The target is an AlpA family transcriptional regulator from unclassified Limnohabitans.

Target sequence: MEQHITPRKALRIDSVIERTGVSKTHLYRLIQAEKFPRPVKLSERVSVWDAALVDQWLSSKFEGVKA

Starting nanobody, numbered sequentially along the chain: QVKLEESGGGLVQAGRSLRLSCAASEHNLRNYIMGWFRQAPGKERESVAVIVWGSDFISYADSVKGRFTISRDNAKKTLYLQMNSLKPEDTAVYYCAASDLISDLEPSWGQGTQVTVSS

Folding the sequences together gives this model.
């Protein structure tokens, strides 16, 4: 049995939309263009995003300034 | 490009409050992230507080949590920073910034407003 010492926070699509203010359609367009983090599929119907990667993406919009 | 105009800076005594304003020229900020940044002499510019305009997501630097509050008024297209319990280490030029989350455009920056906190 394997344990991770630093648990990651996972966001579902509704939480990603709430955090970024960007619609589902636009988020997937950005993913297709390689301009937004890709989700990890946990099942056929469940995709999740690493919250730290989403927050890093938001911070990147200010040219490397800490958020 | 969004034009940003800061106001509200000045000289204040430690422990007092100031409120900064940043008026944006853009009529639709739905897909924007905006924020306040500061730069003290001899230091790198750092993030103070950011808000995703189209949502309730807000993030603060640890050094200002509990003392500063970012907010917005969508009708006036204006961003605010309420700065309470000011300390001399808050002395800096404060900048408003805005970036469109869905485009490749560079962020827009205001000209800055000086905040000086005396002991």
């Amino acid at each position: 049995m394997e344990q991770h010492i630093t648990p990651r926070k996972a966001l579902r699509i509704d939480s990603v939309i709430e955090r970024t203010g960007v619609s589902k359609t636009h988020l997937y367009r950005l993913i297709q263009a390689e301009k937004f983090p890709r989700p990890v599929k946990l099942s056929e119907r469940v995709s999740v995003w690493d919250a730290a990667l989403v927050d890093q993406w938001l911070s990147s919009k200010f040219e490397g300034v800490k958020a | 490009q969004v034009k940003l105009e800061e106001s509200g800076g000045g000289l204040v005594q430690a422990g007092r409050s100031l409120r900064l304003s940043c008026a944006a020229s853009e009529h639709n900020l739905r897909n924007y992230i905006m924020g306040w940044f500061r730069q003290a002499p001899g230091k790198e510019r750092e993030s103070v507080a950011v808000i995703v305009w189209g949502s309730d997501f807000i993030s603060y630097a640890d050094s200002v949590k509990g003392r500063f509050t970012i907010s917005r008024d969508n009708a006036k297209k204006t961003l605010y920073l309420q700065m309470n319990s000011l300390k001399p280490e808050d002395t800096a030029v404060y900048y408003c910034a805005a970036s469109d989350l869905i485009s490749d455009l560079e962020p827009s920056w205001g000209q800055g407003t000086q905040v000086t906190v005396s002991s």

Every structure and binding effect described here is computed rather than measured.

## Round 1: S55N

The binder's S55, in CDR2, hydrogen-bonds to the backbone of target E18. When S55N is applied, binding should weaken, so the starting design remains the current lead. Asparagine keeps that bond and adds one to the backbone of target R19. The contacts do not explain the loss, but they show that an extra hydrogen bond need not be a gain.

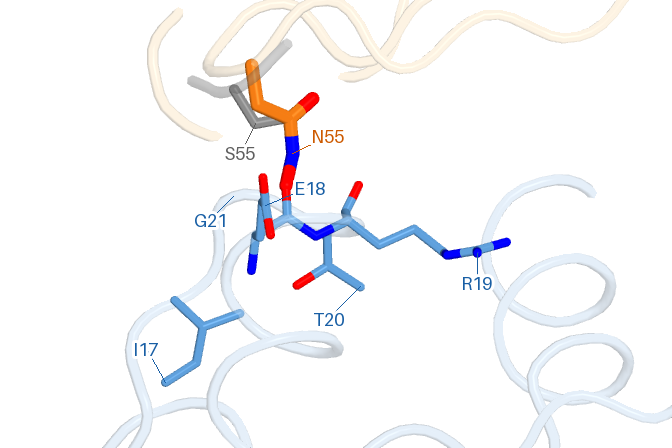
S55N beside target E18 and R19, with the old side chain in gray, the new one in orange and target residues in blue. These views use one predicted model apiece and draw its polar contacts as dashes; only those that persist from model to model count as bonds in the text.

## Round 2: L101F

In CDR3, the binder's L101 nestles among target V22, W57, L58 and K61, and its backbone hydrogen-bonds to K61. The L101F variant is predicted to associate far less readily than the current lead and is dropped. No reliable bound structure emerges. Phenylalanine is also hydrophobic, but its broad, rigid ring is probably too bulky for this space.

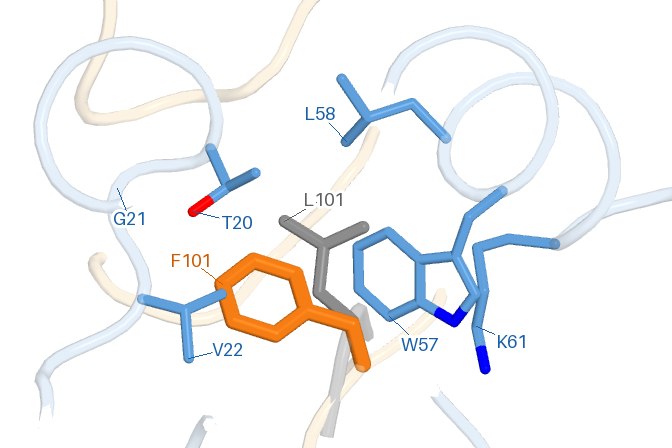
L101F among target V22, W57, L58 and K61.

## Round 3: F57G

The binder's F57, in CDR2, lies against target R19, D55 and L58. With F57G, predicted binding gets much worse, and phenylalanine stays. The complex cannot be modelled with confidence. Glycine removes the whole side chain and loosens the backbone, so the ring likely supplies surface that the interface depends on.

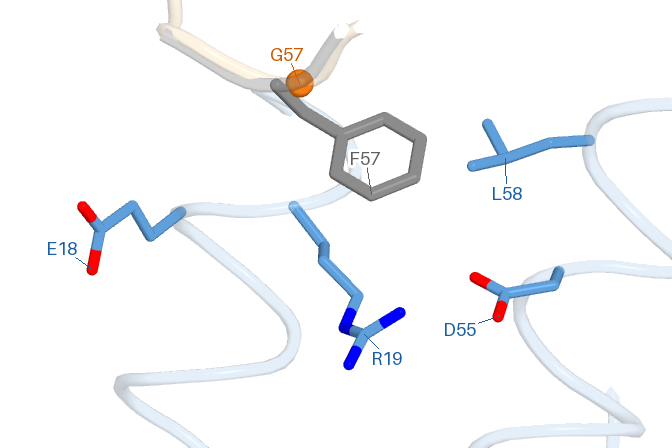
F57G near target R19, D55 and L58.

## Round 4: S99A

The binder's S99, in CDR3, rests against target K61 and hydrogen-bonds to its backbone. S99A improves computed engagement, and this variant becomes the current lead. Alanine gives up the hydrogen bond but touches both K61 and F62 of the target. A methyl group may suit the lysine's hydrocarbon stem and the aromatic ring better than a hydroxyl, which must shed water to be buried.

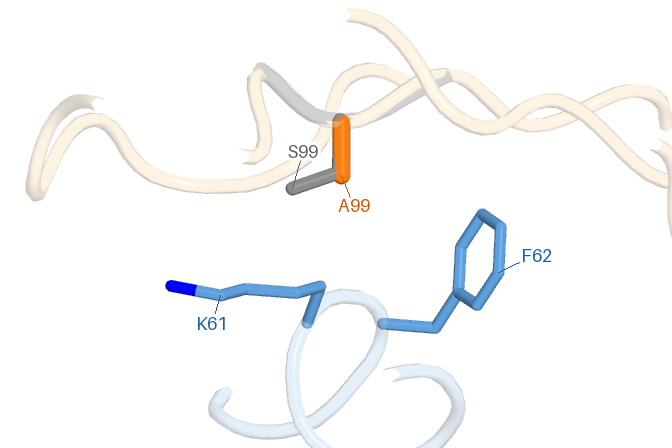
S99A beside target K61 and F62, with the old binder laid onto the new pose.

## Round 5: I33L

The binder's I33, in CDR1, contacts the helical target residues L58 and F62. When I33L is applied, binding should weaken sharply, so isoleucine is kept. Leucine touches the same two residues, which leaves no obvious cause. The two side chains are equal in size but branch at different carbons, so precise shape may matter here.

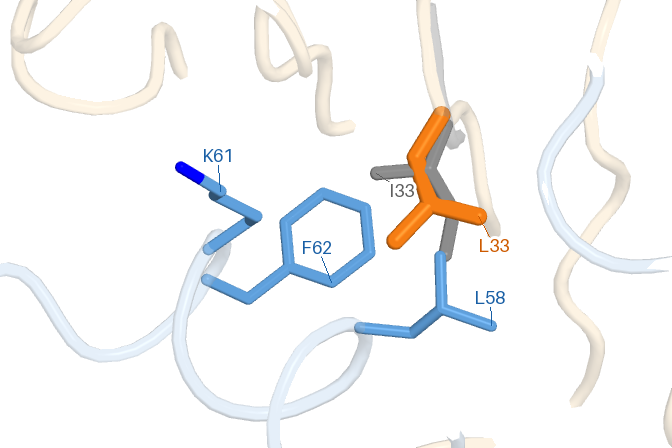
I33L near target L58, K61 and F62.

## Round 6: I102F/P107Q

Both mutations fall in the binder's CDR3. In the current lead, I102 meets target V22 and H26, while P107 leans on target F62. The I102F/P107Q variant is expected to associate far less readily and is set aside. Its placement on the target is uncertain. The larger ring could crowd the site, or losing proline could relax the loop, but their effects cannot be separated.

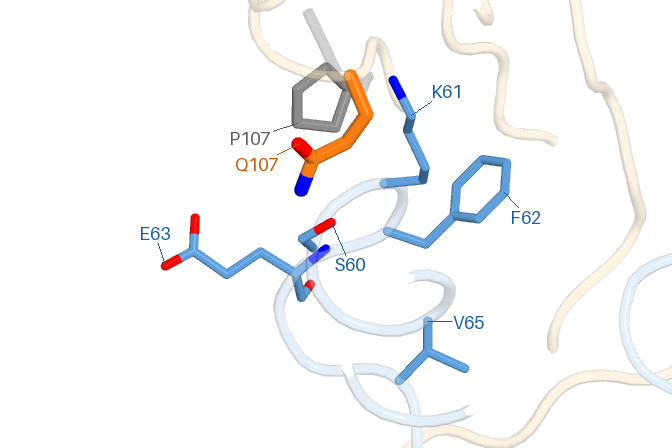
P107Q near target K61, F62 and E63.

## Round 7: F57W/L101I

The binder's F57 now touches target R19 and L58, while its L101 still meets target V22, W57, L58 and K61. For F57W/L101I, predicted binding gets worse, and neither mutation is kept.

The new tryptophan retains the ring's contacts and hydrogen-bonds to target D55, and binder I33 gains contact with target K61. I101 keeps the backbone bond to K61 and still touches target V22 and W57, but no longer nestles against L58 or K61. That looser fit is a plausible cause, though this round alone cannot assign the blame.

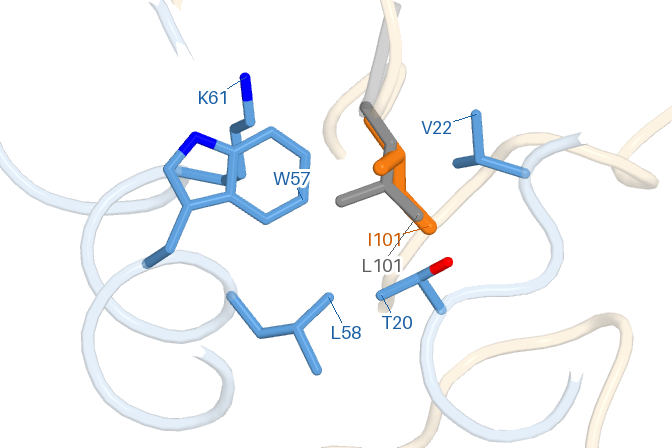
L101I among target V22, W57, L58 and K61.

## Round 8: G35I

The binder's G35, in CDR1, only grazes target F62. G35I greatly reduces computed engagement, so the current lead stands. The prediction settles on no dependable arrangement of the two proteins. A branched side chain may intrude on space that glycine leaves open for the target.

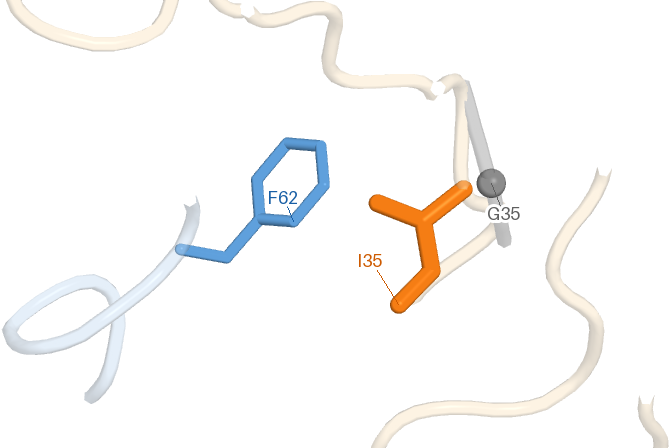
G35I beside target F62.

## Round 9: G35A

G35A puts just a methyl group on the same binder glycine at the edge of target F62. With it, binding should weaken, and glycine again stays. A35 makes real contact with F62 and binder I33 gains target K61, but binder V50 loses its contact with F62. Even a methyl seems to shift how the ring sits, which fits the larger predicted penalty for isoleucine.

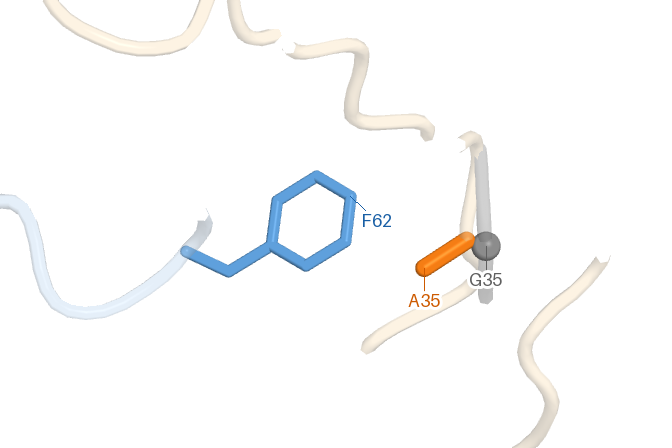
G35A beside target F62.

## Round 10: N31D/I33V

In the binder's CDR1, N31 brushes target G21, and I33 contacts target L58 and F62. The N31D/I33V variant is predicted to associate far less readily and is discarded. D31 has no consistent partner on the target, while V33 keeps F62 but loses L58. Valine, one carbon shorter, may be unable to span both, although the new negative charge could also contribute.

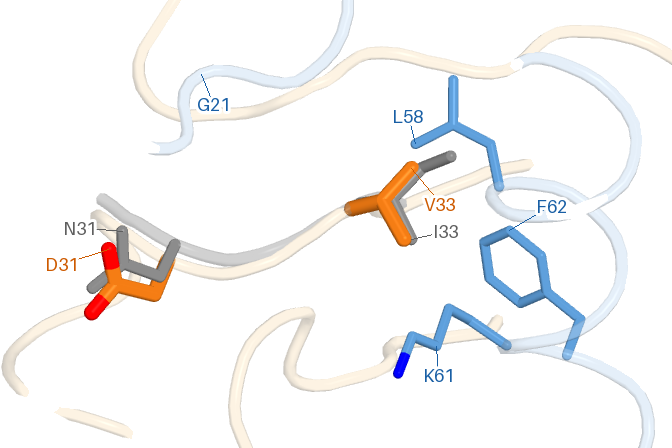
N31D/I33V with target G21, L58 and F62.

## Round 11: G54K/S55E

In CDR2, the binder's G54 lies just within reach of target G21, and S55 bonds to the backbone of target E18. With G54K/S55E, predicted binding gets much worse, so the current lead is unchanged.

K54 rests against G21, and E55 touches E18 without the hydrogen bond. Elsewhere, binder I33 gains target K61 and binder F57 gains target D55. Glutamate's side chain normally cannot donate a hydrogen bond and may be repelled by E18, while replacing glycine could strain the turn. Either mutation might be responsible.

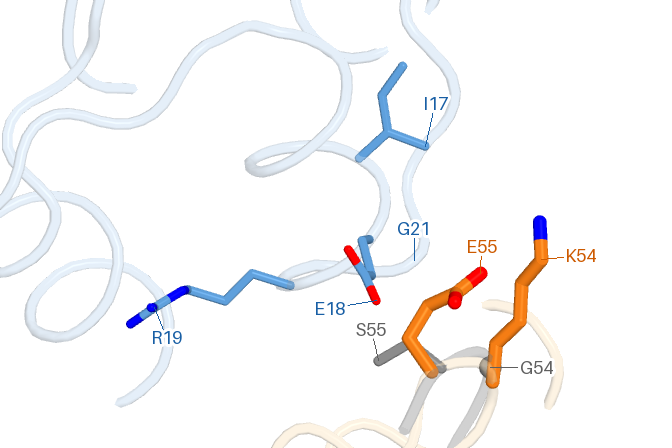
G54K/S55E near target E18, R19 and G21.

## Round 12: M34L/D100H

The binder's M34, in CDR1, and D100, in CDR3, make only glancing contact with target F62 and K61, respectively. M34L/D100H improves computed engagement, and both mutations join S99A in the current lead.

The new residues remain just as peripheral, and binder L101 even loses its side-chain packing with target K61, so the contacts do not account for the gain. An indirect effect on the binder's core or loop shape is possible, and neither mutation can be credited alone.

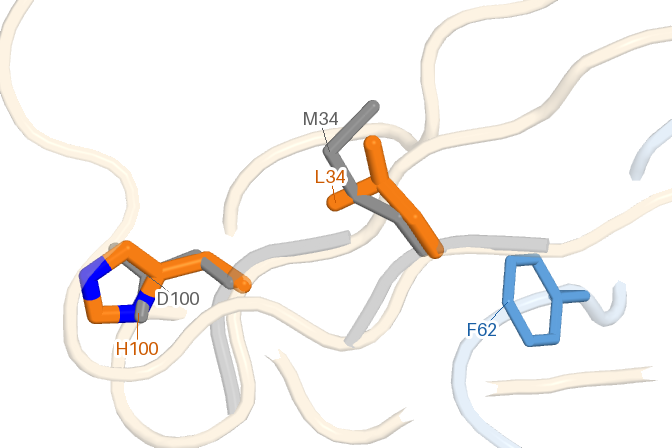
M34L/D100H with target F62.

## Round 13: I33K

The binder's I33 still bridges target L58 and F62. When I33K is applied, binding should weaken sharply, and the mutation is rejected.

Lysine keeps only F62. Binder F57 gains target D55, but binder V52 loses target T20, A99 loses target K61, and S55 loses its bond to target E18. A charge is probably costly on this hydrophobic patch. Since uncharged leucine also fares badly, the position seems to need isoleucine's shape as well as its hydrophobicity.

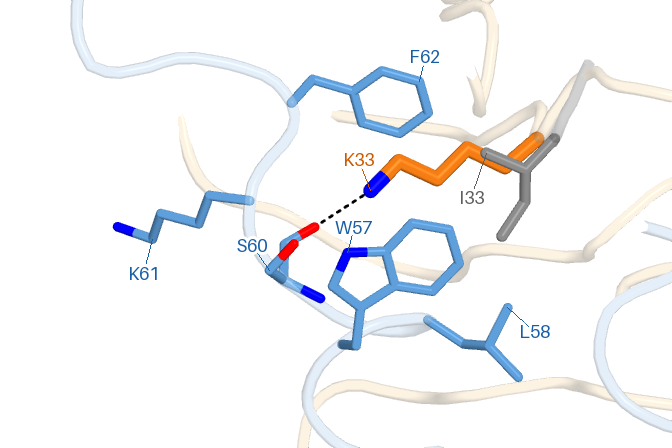
I33K near target L58, K61 and F62.

## Round 14: F57W

This time the binder's F57, which touches target R19 and L58, changes alone. The F57W variant is expected to associate about as readily as the current lead, which keeps its phenylalanine.

Tryptophan again adds contact and a hydrogen bond with target D55, and binder I33 gains target K61, but binder S55 loses its bond to target E18. These changes may cancel out. The result points toward L101I as the liability in round 7, although the background has since changed.

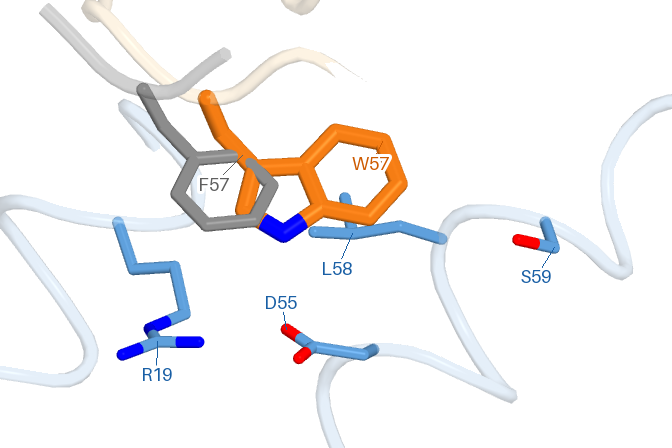
F57W near target R19, D55 and L58.

## Round 15: V52P

The binder's V52, in CDR2, sits against target T20 and L58. With V52P, predicted binding gets better, and the mutation is carried into the current lead. Proline keeps both contacts, while binder F57 trades target L58 for D55. Proline offers a similar small nonpolar surface and restricts the backbone, so it may hold CDR2 in a shape suited to the target.

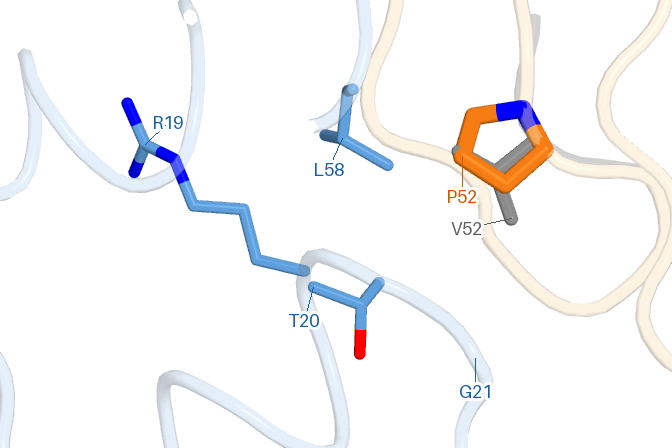
V52P beside target T20 and L58.

## Round 16: G35I

G35I returns on the updated lead, where the binder's G35 still only skims target F62. Computed engagement is again greatly reduced, and glycine is retained.

Here I35 touches target V65. Binder L101 gains target K61 and I102 gains target L30, but framework residue F37 loses target F62, and binder E106 loses its contact and hydrogen bond with V65. As before, added bulk seems to disturb the seating of F62, and perhaps the target loop that follows it.

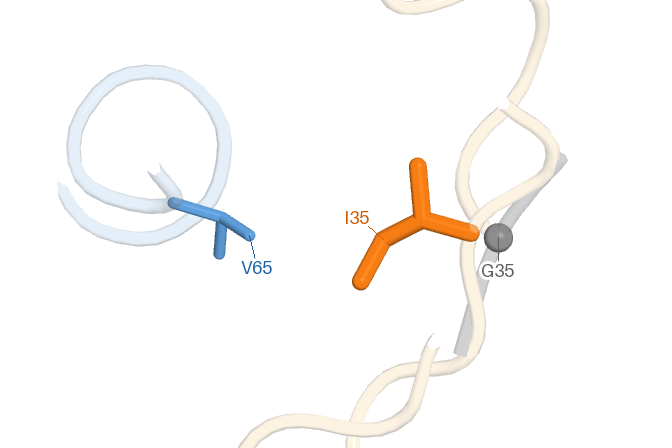
G35I beside target V65, with the old binder laid onto the new pose.

## Round 17: L34Y

The binder's L34, introduced in round 12, has only marginal contact with target F62. When L34Y is applied, binding should weaken, so leucine stays. Tyrosine is equally marginal, and the contacts offer no explanation. This position usually points into a nanobody's core, where a large ring could disturb the support for CDR1.

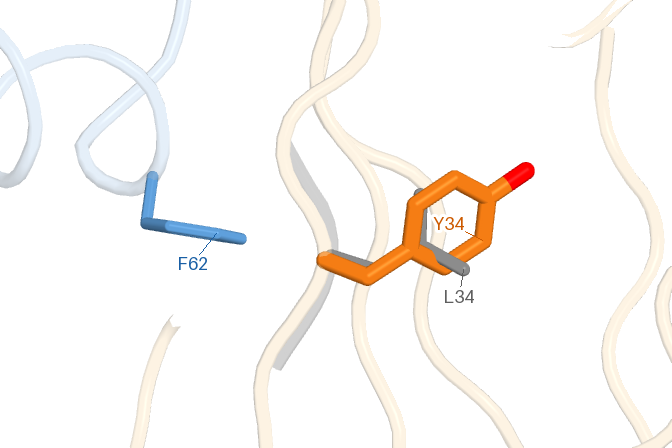
L34Y near target F62.

## The final design

The best design overall carries M34L/V52P/S99A/D100H. It is predicted to bind far better than the starting nanobody, and its interface is modelled with confidence.

Final sequence: QVKLEESGGGLVQAGRSLRLSCAASEHNLRNYILGWFRQAPGKERESVAVIPWGSDFISYADSVKGRFTISRDNAKKTLYLQMNSLKPEDTAVYYCAAAHLISDLEPSWGQGTQVTVSS

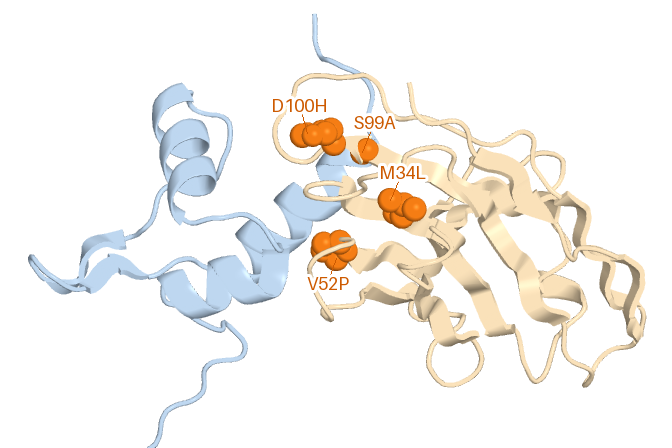
The final complex, with the target in pale blue, the binder in pale orange and side chains that differ from the start as orange spheres.

The predictions favor a close-fitting nonpolar cradle for target F62, formed by binder I33, F37, V50, A97, A99 and P107. Within it, they prefer isoleucine at 33, which also reaches target L58, alanine over serine at 99, and glycine at neighboring position 35 to leave room.

In CDR2, they favor proline at 52 against target T20 and L58, an aromatic ring at 57 against target R19 and D55, and serine at 55 bonding to the backbone of target E18 and R19. In CDR3, they favor leucine at 101, which meets target V22 and W57 and bonds through its backbone to K61. The L34/H100 pair also helps in the predictions, perhaps indirectly.

Binder I102 touches target V22 and H26, D104 forms a salt bridge with target K35, and E106 hydrogen-bonds to the backbone of target V65, though none of these three is varied on its own.

The predictions disfavor added bulk at binder positions 34, 35 and 101, a changed shape or charge at 33, removal of the ring at 57, and the charged K54/E55 pair. They reward compact, well-matched side chains more reliably than extra hydrogen bonds.